Student: The target is a DUF3577 domain-containing protein from Pseudomonadota, possibly just one domain of it.

Target sequence: MSNEIKYFDLHTTGIGYLNRIREVAPRKGNPFIATTIAALHGASDAVEYSYIDCNVVGTEATKLVRRCMEAVEAGKKVLVSFRIGDIWADSFTYDKGEKKGQSGASLKGRLLFIGWIKVDGETVYEAKPKDADADTPRNTDADSQQDAA

Starting minibinder: RSFAEFLRELSPEERREFERLFRQLKAAEREHEAEANSLYAEIDREFGKFITLNELQRFVKNQ

Predicted starting complex, target first:
Amino acid sequence: MSNEIKYFDLHTTGIGYLNRIREVAPRKGNPFIATTIAALHGASDAVEYSYIDCNVVGTEATKLVRRCMEAVEAGKKVLVSFRIGDIWADSFTYDKGEKKGQSGASLKGRLLFIGWIKVDGETVYEAKPKDADADTPRNTDADSQQDAA
Amino acid sequence: RSFAEFLRELSPEERREFERLFRQLKAAEREHEAEANSLYAEIDREFGKFITLNELQRFVKNQ
Repeated sequence: MSNEIKYFDLHTTGIGYLNRIREVAPRKGNPFIATTIAALHGASDAVEYSYIDCNVVGTEATKLVRRCMEAVEAGKKVLVSFRIGDIWADSFTYDKGEKKGQSGASLKGRLLFIGWIKVDGETVYEAKPKDADADTPRNTDADSQQDAA
Repeated sequence: RSFAEFLRELSPEERREFERLFRQLKAAEREHEAEANSLYAEIDREFGKFITLNELQRFVKNQ
């Protein structure tokens, strides 16, 4: 008797810069790629960032993020459209410093899908139409020229 | 550029604040992943015009 495991879709889509691409070797399970996505929000003339620390999930997303490692390490701006699943807050208590004893949190998620990639404003990847959906952010030249910092 | 060269680009006040946060980040990076991630984000918000997250990560590893 075979059983198919199905998953609920808790997805967040947007655009953001890839940062801190690294391979992680957990105590349990297989190695995976992790990255911090500086996700853009707010007005285009007053951009704000949410930092989402992602485990990269999925064969194609893993290949794409790994291919971006050299560009990111060279200081290039790598902008992607993303779909992140299962966002959660990873809470903690500050251990030292002025905030000692205060609560904080970081956002974490699973990077499921990349729709397109721009490196220093130049498109270097676009997903095939059957892999992209209506939730994939549009690839526009304005996004390439936007100053995130 | 080296860590020392980066620090020289900051004003005395900026350097003091950066070094305070950097020490917290180094301490957290080994033992408190969520705290480290939050400190990376905090430093990027405050010092992102001077340093990228990738350069910051390199300094954490090398210092």

Tutor: Every structure and effect here is computed from a model of the interface, not measured.

Student: What does A34V+E42N do?

Tutor: The calculation strongly disfavors it and cannot place the binder reliably. Originally, binder Ala34 nestles against target Asp90 and Phe92, and binder Glu42 forms a salt bridge with target Lys99. Valine may crowd that spot and asparagine lacks the charge, so either could be responsible.

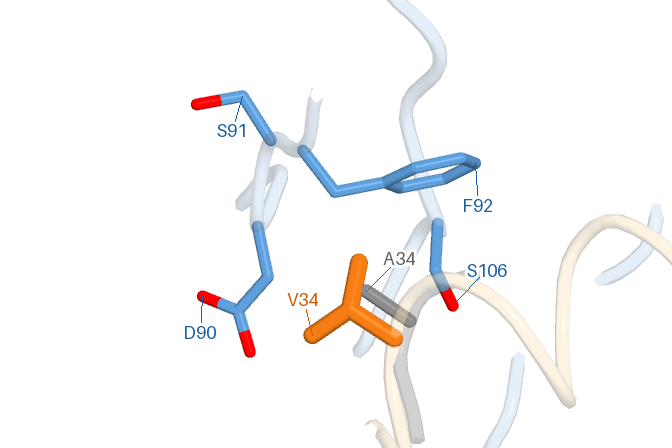
A34V near target Asp90 and Phe92, with the old side chain gray, the new one orange and target residues blue. Only one of the repeated predictions is pictured each time, with dashes for its possible hydrogen bonds; the text goes by what most predictions agree on, which may be fewer bonds.

Student: And N37D+L53G?

Tutor: That is a poorer predicted binder. Binder Asn37 hydrogen-bonds to target Arg20 and Asp53. Aspartate gains salt bridges to target Arg20 and Lys108, but puts a negative charge beside Asp53. Glycine makes a backbone hydrogen bond to target Asn19, yet gives up binder Leu53's side-chain contact with Asn19 and Tyr51. Repulsion and lost packing are both plausible costs.

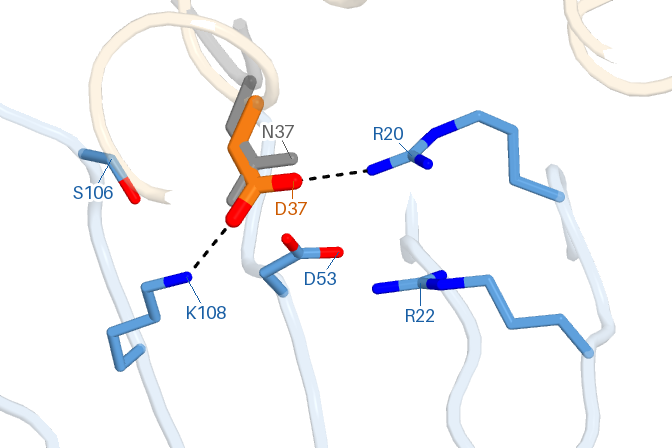
N37D among target Arg20, Asp53 and Lys108.

Student: What about E35K+L53N?

Tutor: The modelled interface deteriorates sharply, leaving no trustworthy arrangement. Binder Glu35 had rested against target Phe92 and Tyr94. The pair reverses that charge and makes the greasy Leu53 polar, and their effects cannot be separated.

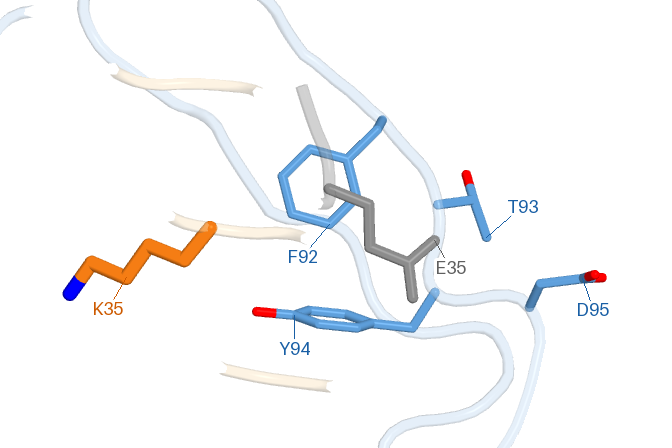
E35K near target Phe92 and Tyr94, with the variant laid onto the earlier design's pose.

Student: How does L39M+A41F fare?

Tutor: It is heavily disfavored, and the binder's position becomes uncertain. Binder Leu39 has no lasting target contact, while Ala41 sits against target Tyr51. A phenyl ring may not fit there, though the methionine could also contribute.

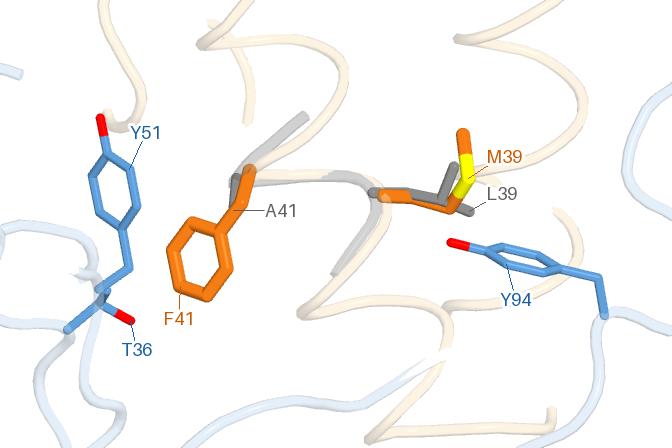
A41F and L39M with target Thr36, Tyr51 and Tyr94.

Student: And E42Q+R45M?

Tutor: It gives a far poorer predicted binder, with no dependable docking. Glutamine cannot keep the salt bridge to target Lys99. Binder Arg45 had leaned on target Tyr51 and hydrogen-bonded to the Tyr49 backbone, a bond methionine's side chain cannot make. Either loss might matter.

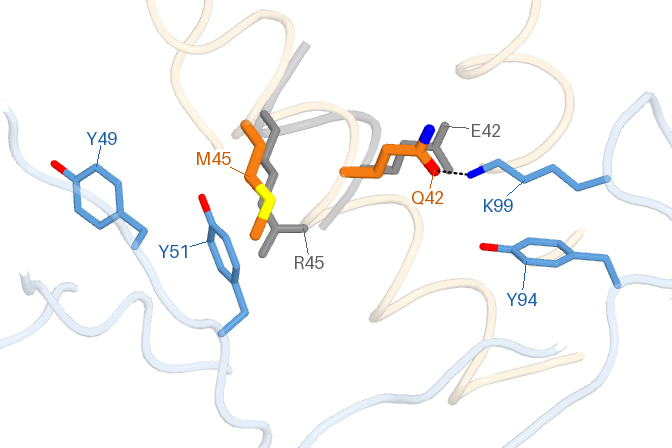
R45M and E42Q with target Tyr49, Tyr51 and Lys99.

Student: What happens with S38A+Q57Y?

Tutor: The modelled interface improves, and this becomes the current lead. Binder Ala38 loses serine's hydrogen bond to target Tyr94 but stays against Phe92. Binder Tyr57 trades glutamine's hydrogen bond to target Arg20 for contact with both Arg20 and Arg22. Alanine suits helices and aromatic rings stack well with arginine, so either may help.

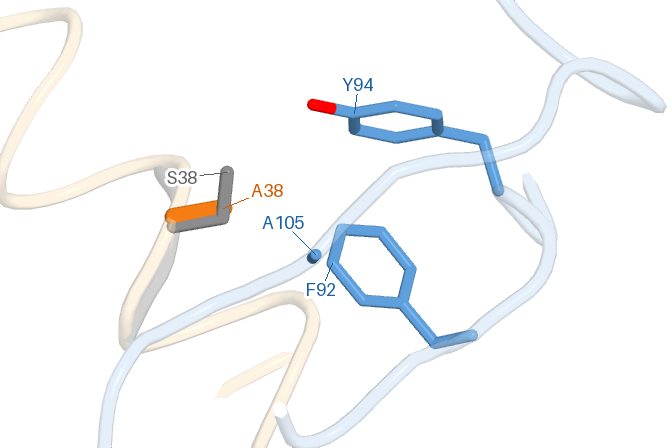
S38A beside target Phe92 and Tyr94.

Student: What does L53F do?

Tutor: The calculation favors it, so it joins the current lead. Binder Phe53 keeps leucine's contacts with target Asn19 and Tyr51 and also reaches Arg20 and Thr36. The larger ring probably fills this patch more completely.

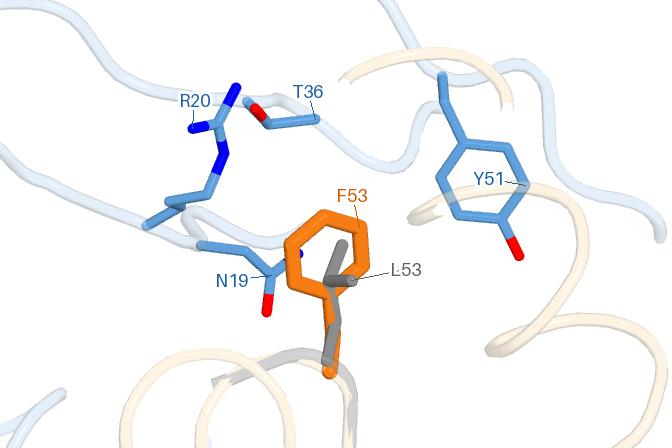
L53F with target Asn19, Arg20, Thr36 and Tyr51.

Student: How about N37T+D44M?

Tutor: Predicted binding is about the same, and the current lead stays. Binder Thr37 touches target Asp53 and Ser106 but lacks asparagine's hydrogen bonds. Binder Met44 lies against target Tyr51 without aspartate's hydrogen bond to it. Both may be neutral, or they may cancel.

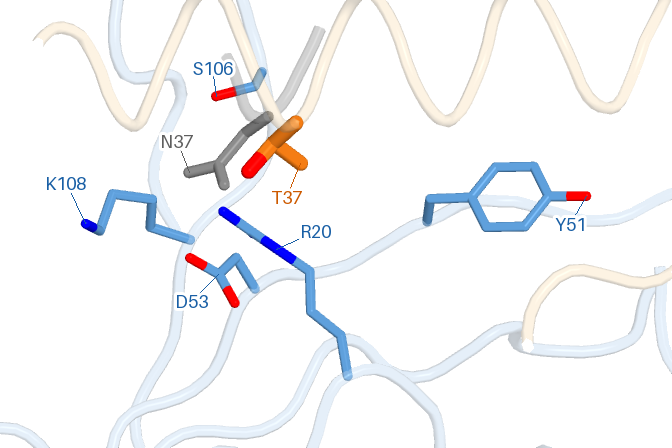
N37T near target Arg20, Asp53 and Ser106.

Student: And E42K?

Tutor: The modelled interface deteriorates. The binder's salt bridge to target Lys99 gives way to neighboring positive charges. Alongside the earlier pairs that neutralized Glu42, this suggests its negative charge matters.

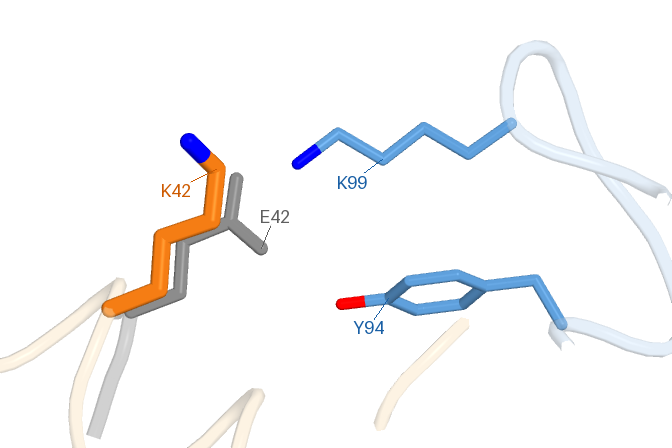
E42K near target Tyr94 and Lys99.

Student: What comes of F53L+R58E?

Tutor: It is disfavored. Returning to leucine surrenders the contacts with target Arg20 and Thr36. Binder Arg58 had hydrogen-bonded to the backbone of target Glu73, whereas glutamate brings a like charge near it. The reversion undoes an earlier gain, so the charge reversal's share is unclear.

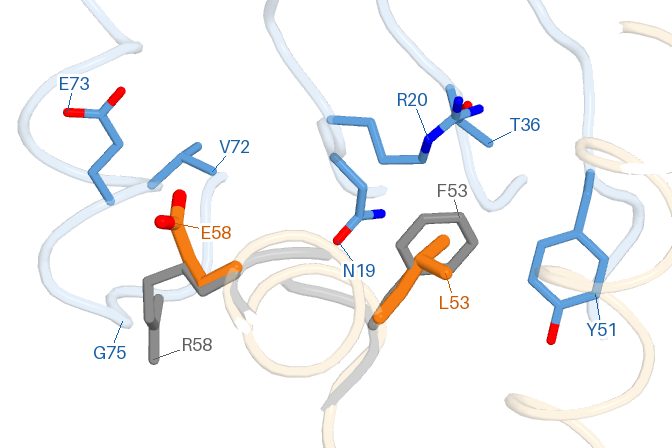
F53L and R58E with target Arg20, Thr36, Tyr51 and Glu73.

Student: What about E31D+D44M?

Tutor: This is a better predicted binder, and both replacements enter the current lead. Neither glutamate nor aspartate at binder loop position 31 holds a target contact. Met44 again offers a nonpolar surface to target Tyr51, while binder Arg45 loses its contacts. Methionine may suit that ring, but it is never tested alone, and Asp31 could act through the loop.

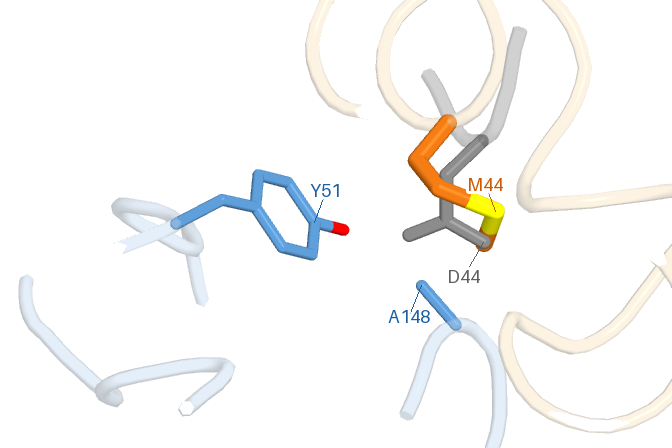
D44M beside target Tyr51.

Student: And H32W?

Tutor: The calculation strongly disfavors it. In the current lead, the binder's loop residue His32 rests on target Phe92. Tryptophan leaves that ring and only grazes Asp95, and binder Asn54 no longer nestles against target Val72. The bulkier side chain may fit this loop poorly.

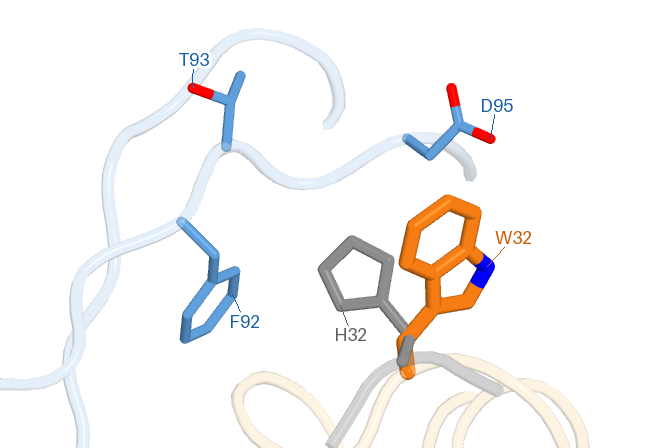
H32W near target Phe92, Thr93 and Asp95.

Student: What does Q24E change?

Tutor: The prediction hardly moves, so it is not kept. Binder Gln24 only brushes target Gly97 and Glu98, and glutamate makes no persistent contact. The position seems peripheral.

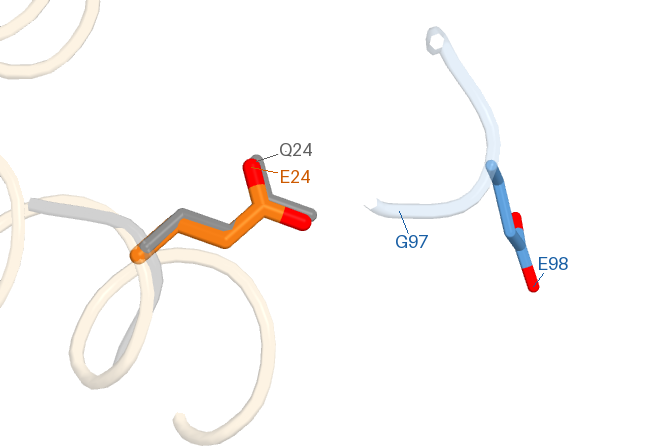
Q24E near target Gly97 and Glu98.

Student: How does N37S fare?

Tutor: It makes a poorer predicted binder. Serine keeps the hydrogen bond to target Asp53 but loses the one to Arg20. Binder Glu33 also switches its salt bridging from target Lys108 to Arg20 and Arg22. Asparagine probably fits this polar cluster better.

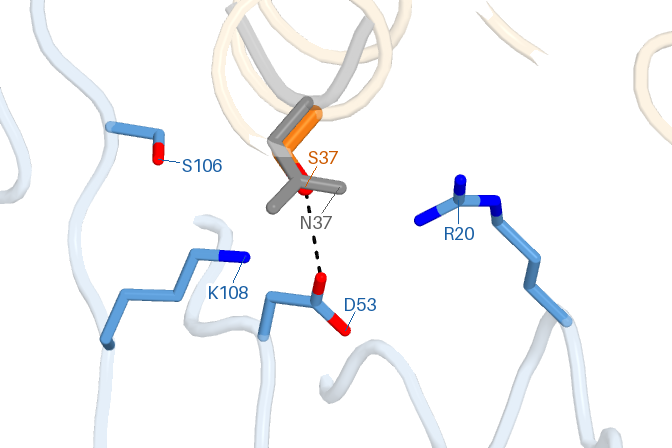
N37S among target Arg20, Asp53 and Lys108.

Student: And I43L?

Tutor: The modelled interface is essentially unchanged, and the current lead stands. Neither side chain at binder position 43 engages the target steadily, which may explain why a similar hydrophobic residue is tolerated.

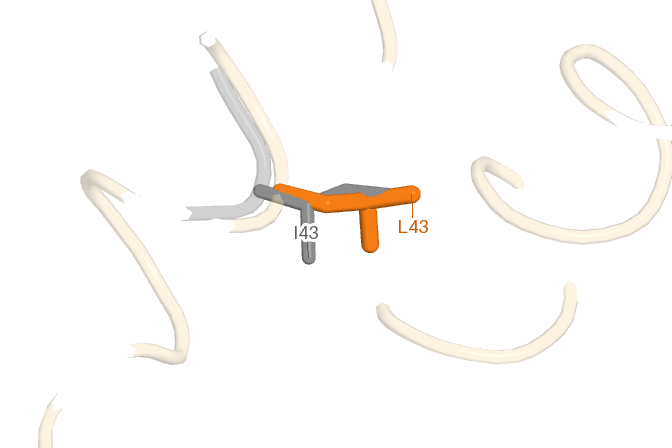
I43L, with no target residue close enough to draw.

Student: What about H32W+N37S?

Tutor: The modelled interface deteriorates badly. Binder Trp32 lies against target Asp95 instead of Phe92. Ser37 bonds to both target Arg20 and Asp53 here, yet binder Glu33 loses target Lys108 and Ala34 loses Asp90. New polar contacts from binder Arg23 and Gln24 apparently do not compensate, and tryptophan alone already brings a large setback.

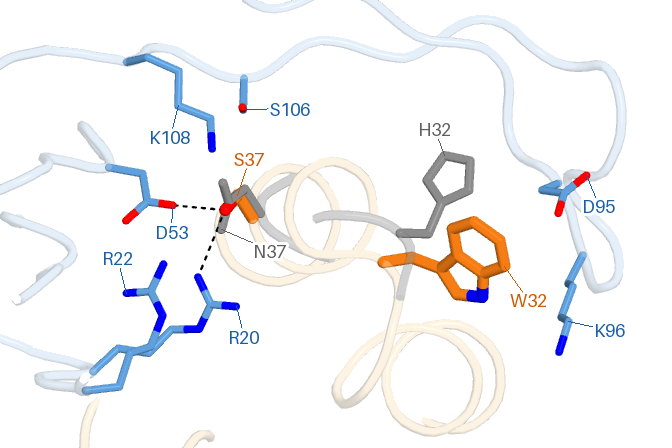
N37S and H32W with target Arg20, Asp53, Asp95 and Lys108.

Student: And H32W+A34P?

Tutor: It is a much poorer predicted binder. Binder Trp32 touches target Phe92 and Thr93, so losing Phe92 cannot fully explain tryptophan's cost. Binder Pro34 keeps Phe92 but loses Asp90. Proline may disturb the helix, though its own effect is not isolated.

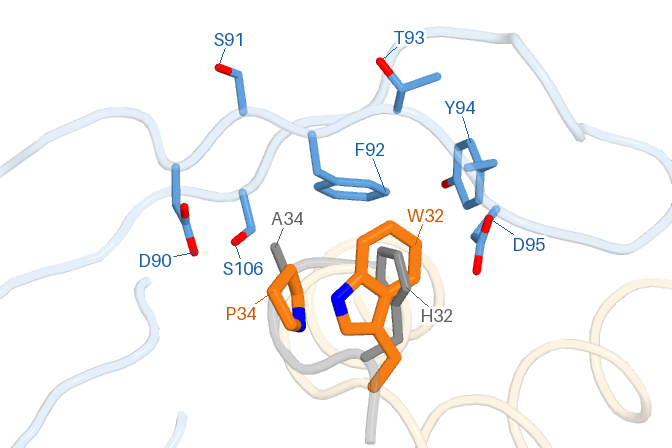
A34P and H32W with target Asp90, Phe92 and Thr93.

Student: What does Q24E+N37S do?

Tutor: The calculation disfavors it. Binder Glu24 skims target Gly97 and Glu98, as glutamine does. Ser37 lacks the hydrogen bond to target Arg20, and binder Glu33 again leaves Lys108. Given the single replacements, serine is the likelier cause.

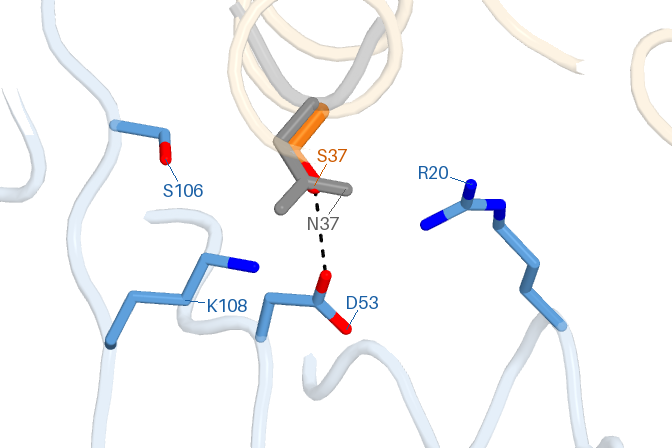
N37S with target Arg20, Asp53, Ser106 and Lys108.

Student: Which design comes out best overall?

Tutor: The one carrying E31D+S38A+D44M+L53F+Q57Y. It is a far better predicted binder than the start, with a confidently modelled interface.

Final minibinder: RSFAEFLRELSPEERREFERLFRQLKAAERDHEAEANALYAEIMREFGKFITFNELYRFVKNQ

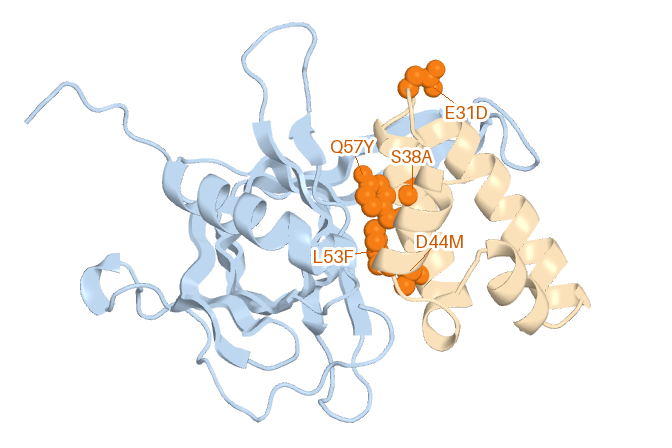
The final complex, with the target pale blue, the binder pale orange and side chains that differ from the start as orange spheres.

Student: So what does this target want from a binder?

Tutor: The predictions favor close packing by the binder's third and fourth helices around target Phe92, Tyr51 and Arg20. In the best design, Phe92 meets binder His32, Ala34, Glu35 and Ala38. Tyr51 meets the nonpolar Ala41, Met44 and Phe53, and Arg20 meets the rings of Tyr40, Phe53 and Tyr57. Of the kept replacements, only Phe53 shows its benefit alone.

They also favor matched polar partners: binder Asn37 between target Arg20 and Asp53, and a negative charge at binder position 42 facing target Lys99. Binder Glu33 pairs with target Lys108, and Asn54 bonds to the Val72 backbone.

They disfavor tryptophan at binder position 32, serine at 37 and lysine at 42. With less certainty, since these come only in pairs, they argue against larger residues at 34 and 41, small or polar ones at 53, and charge reversals at 35 and 58.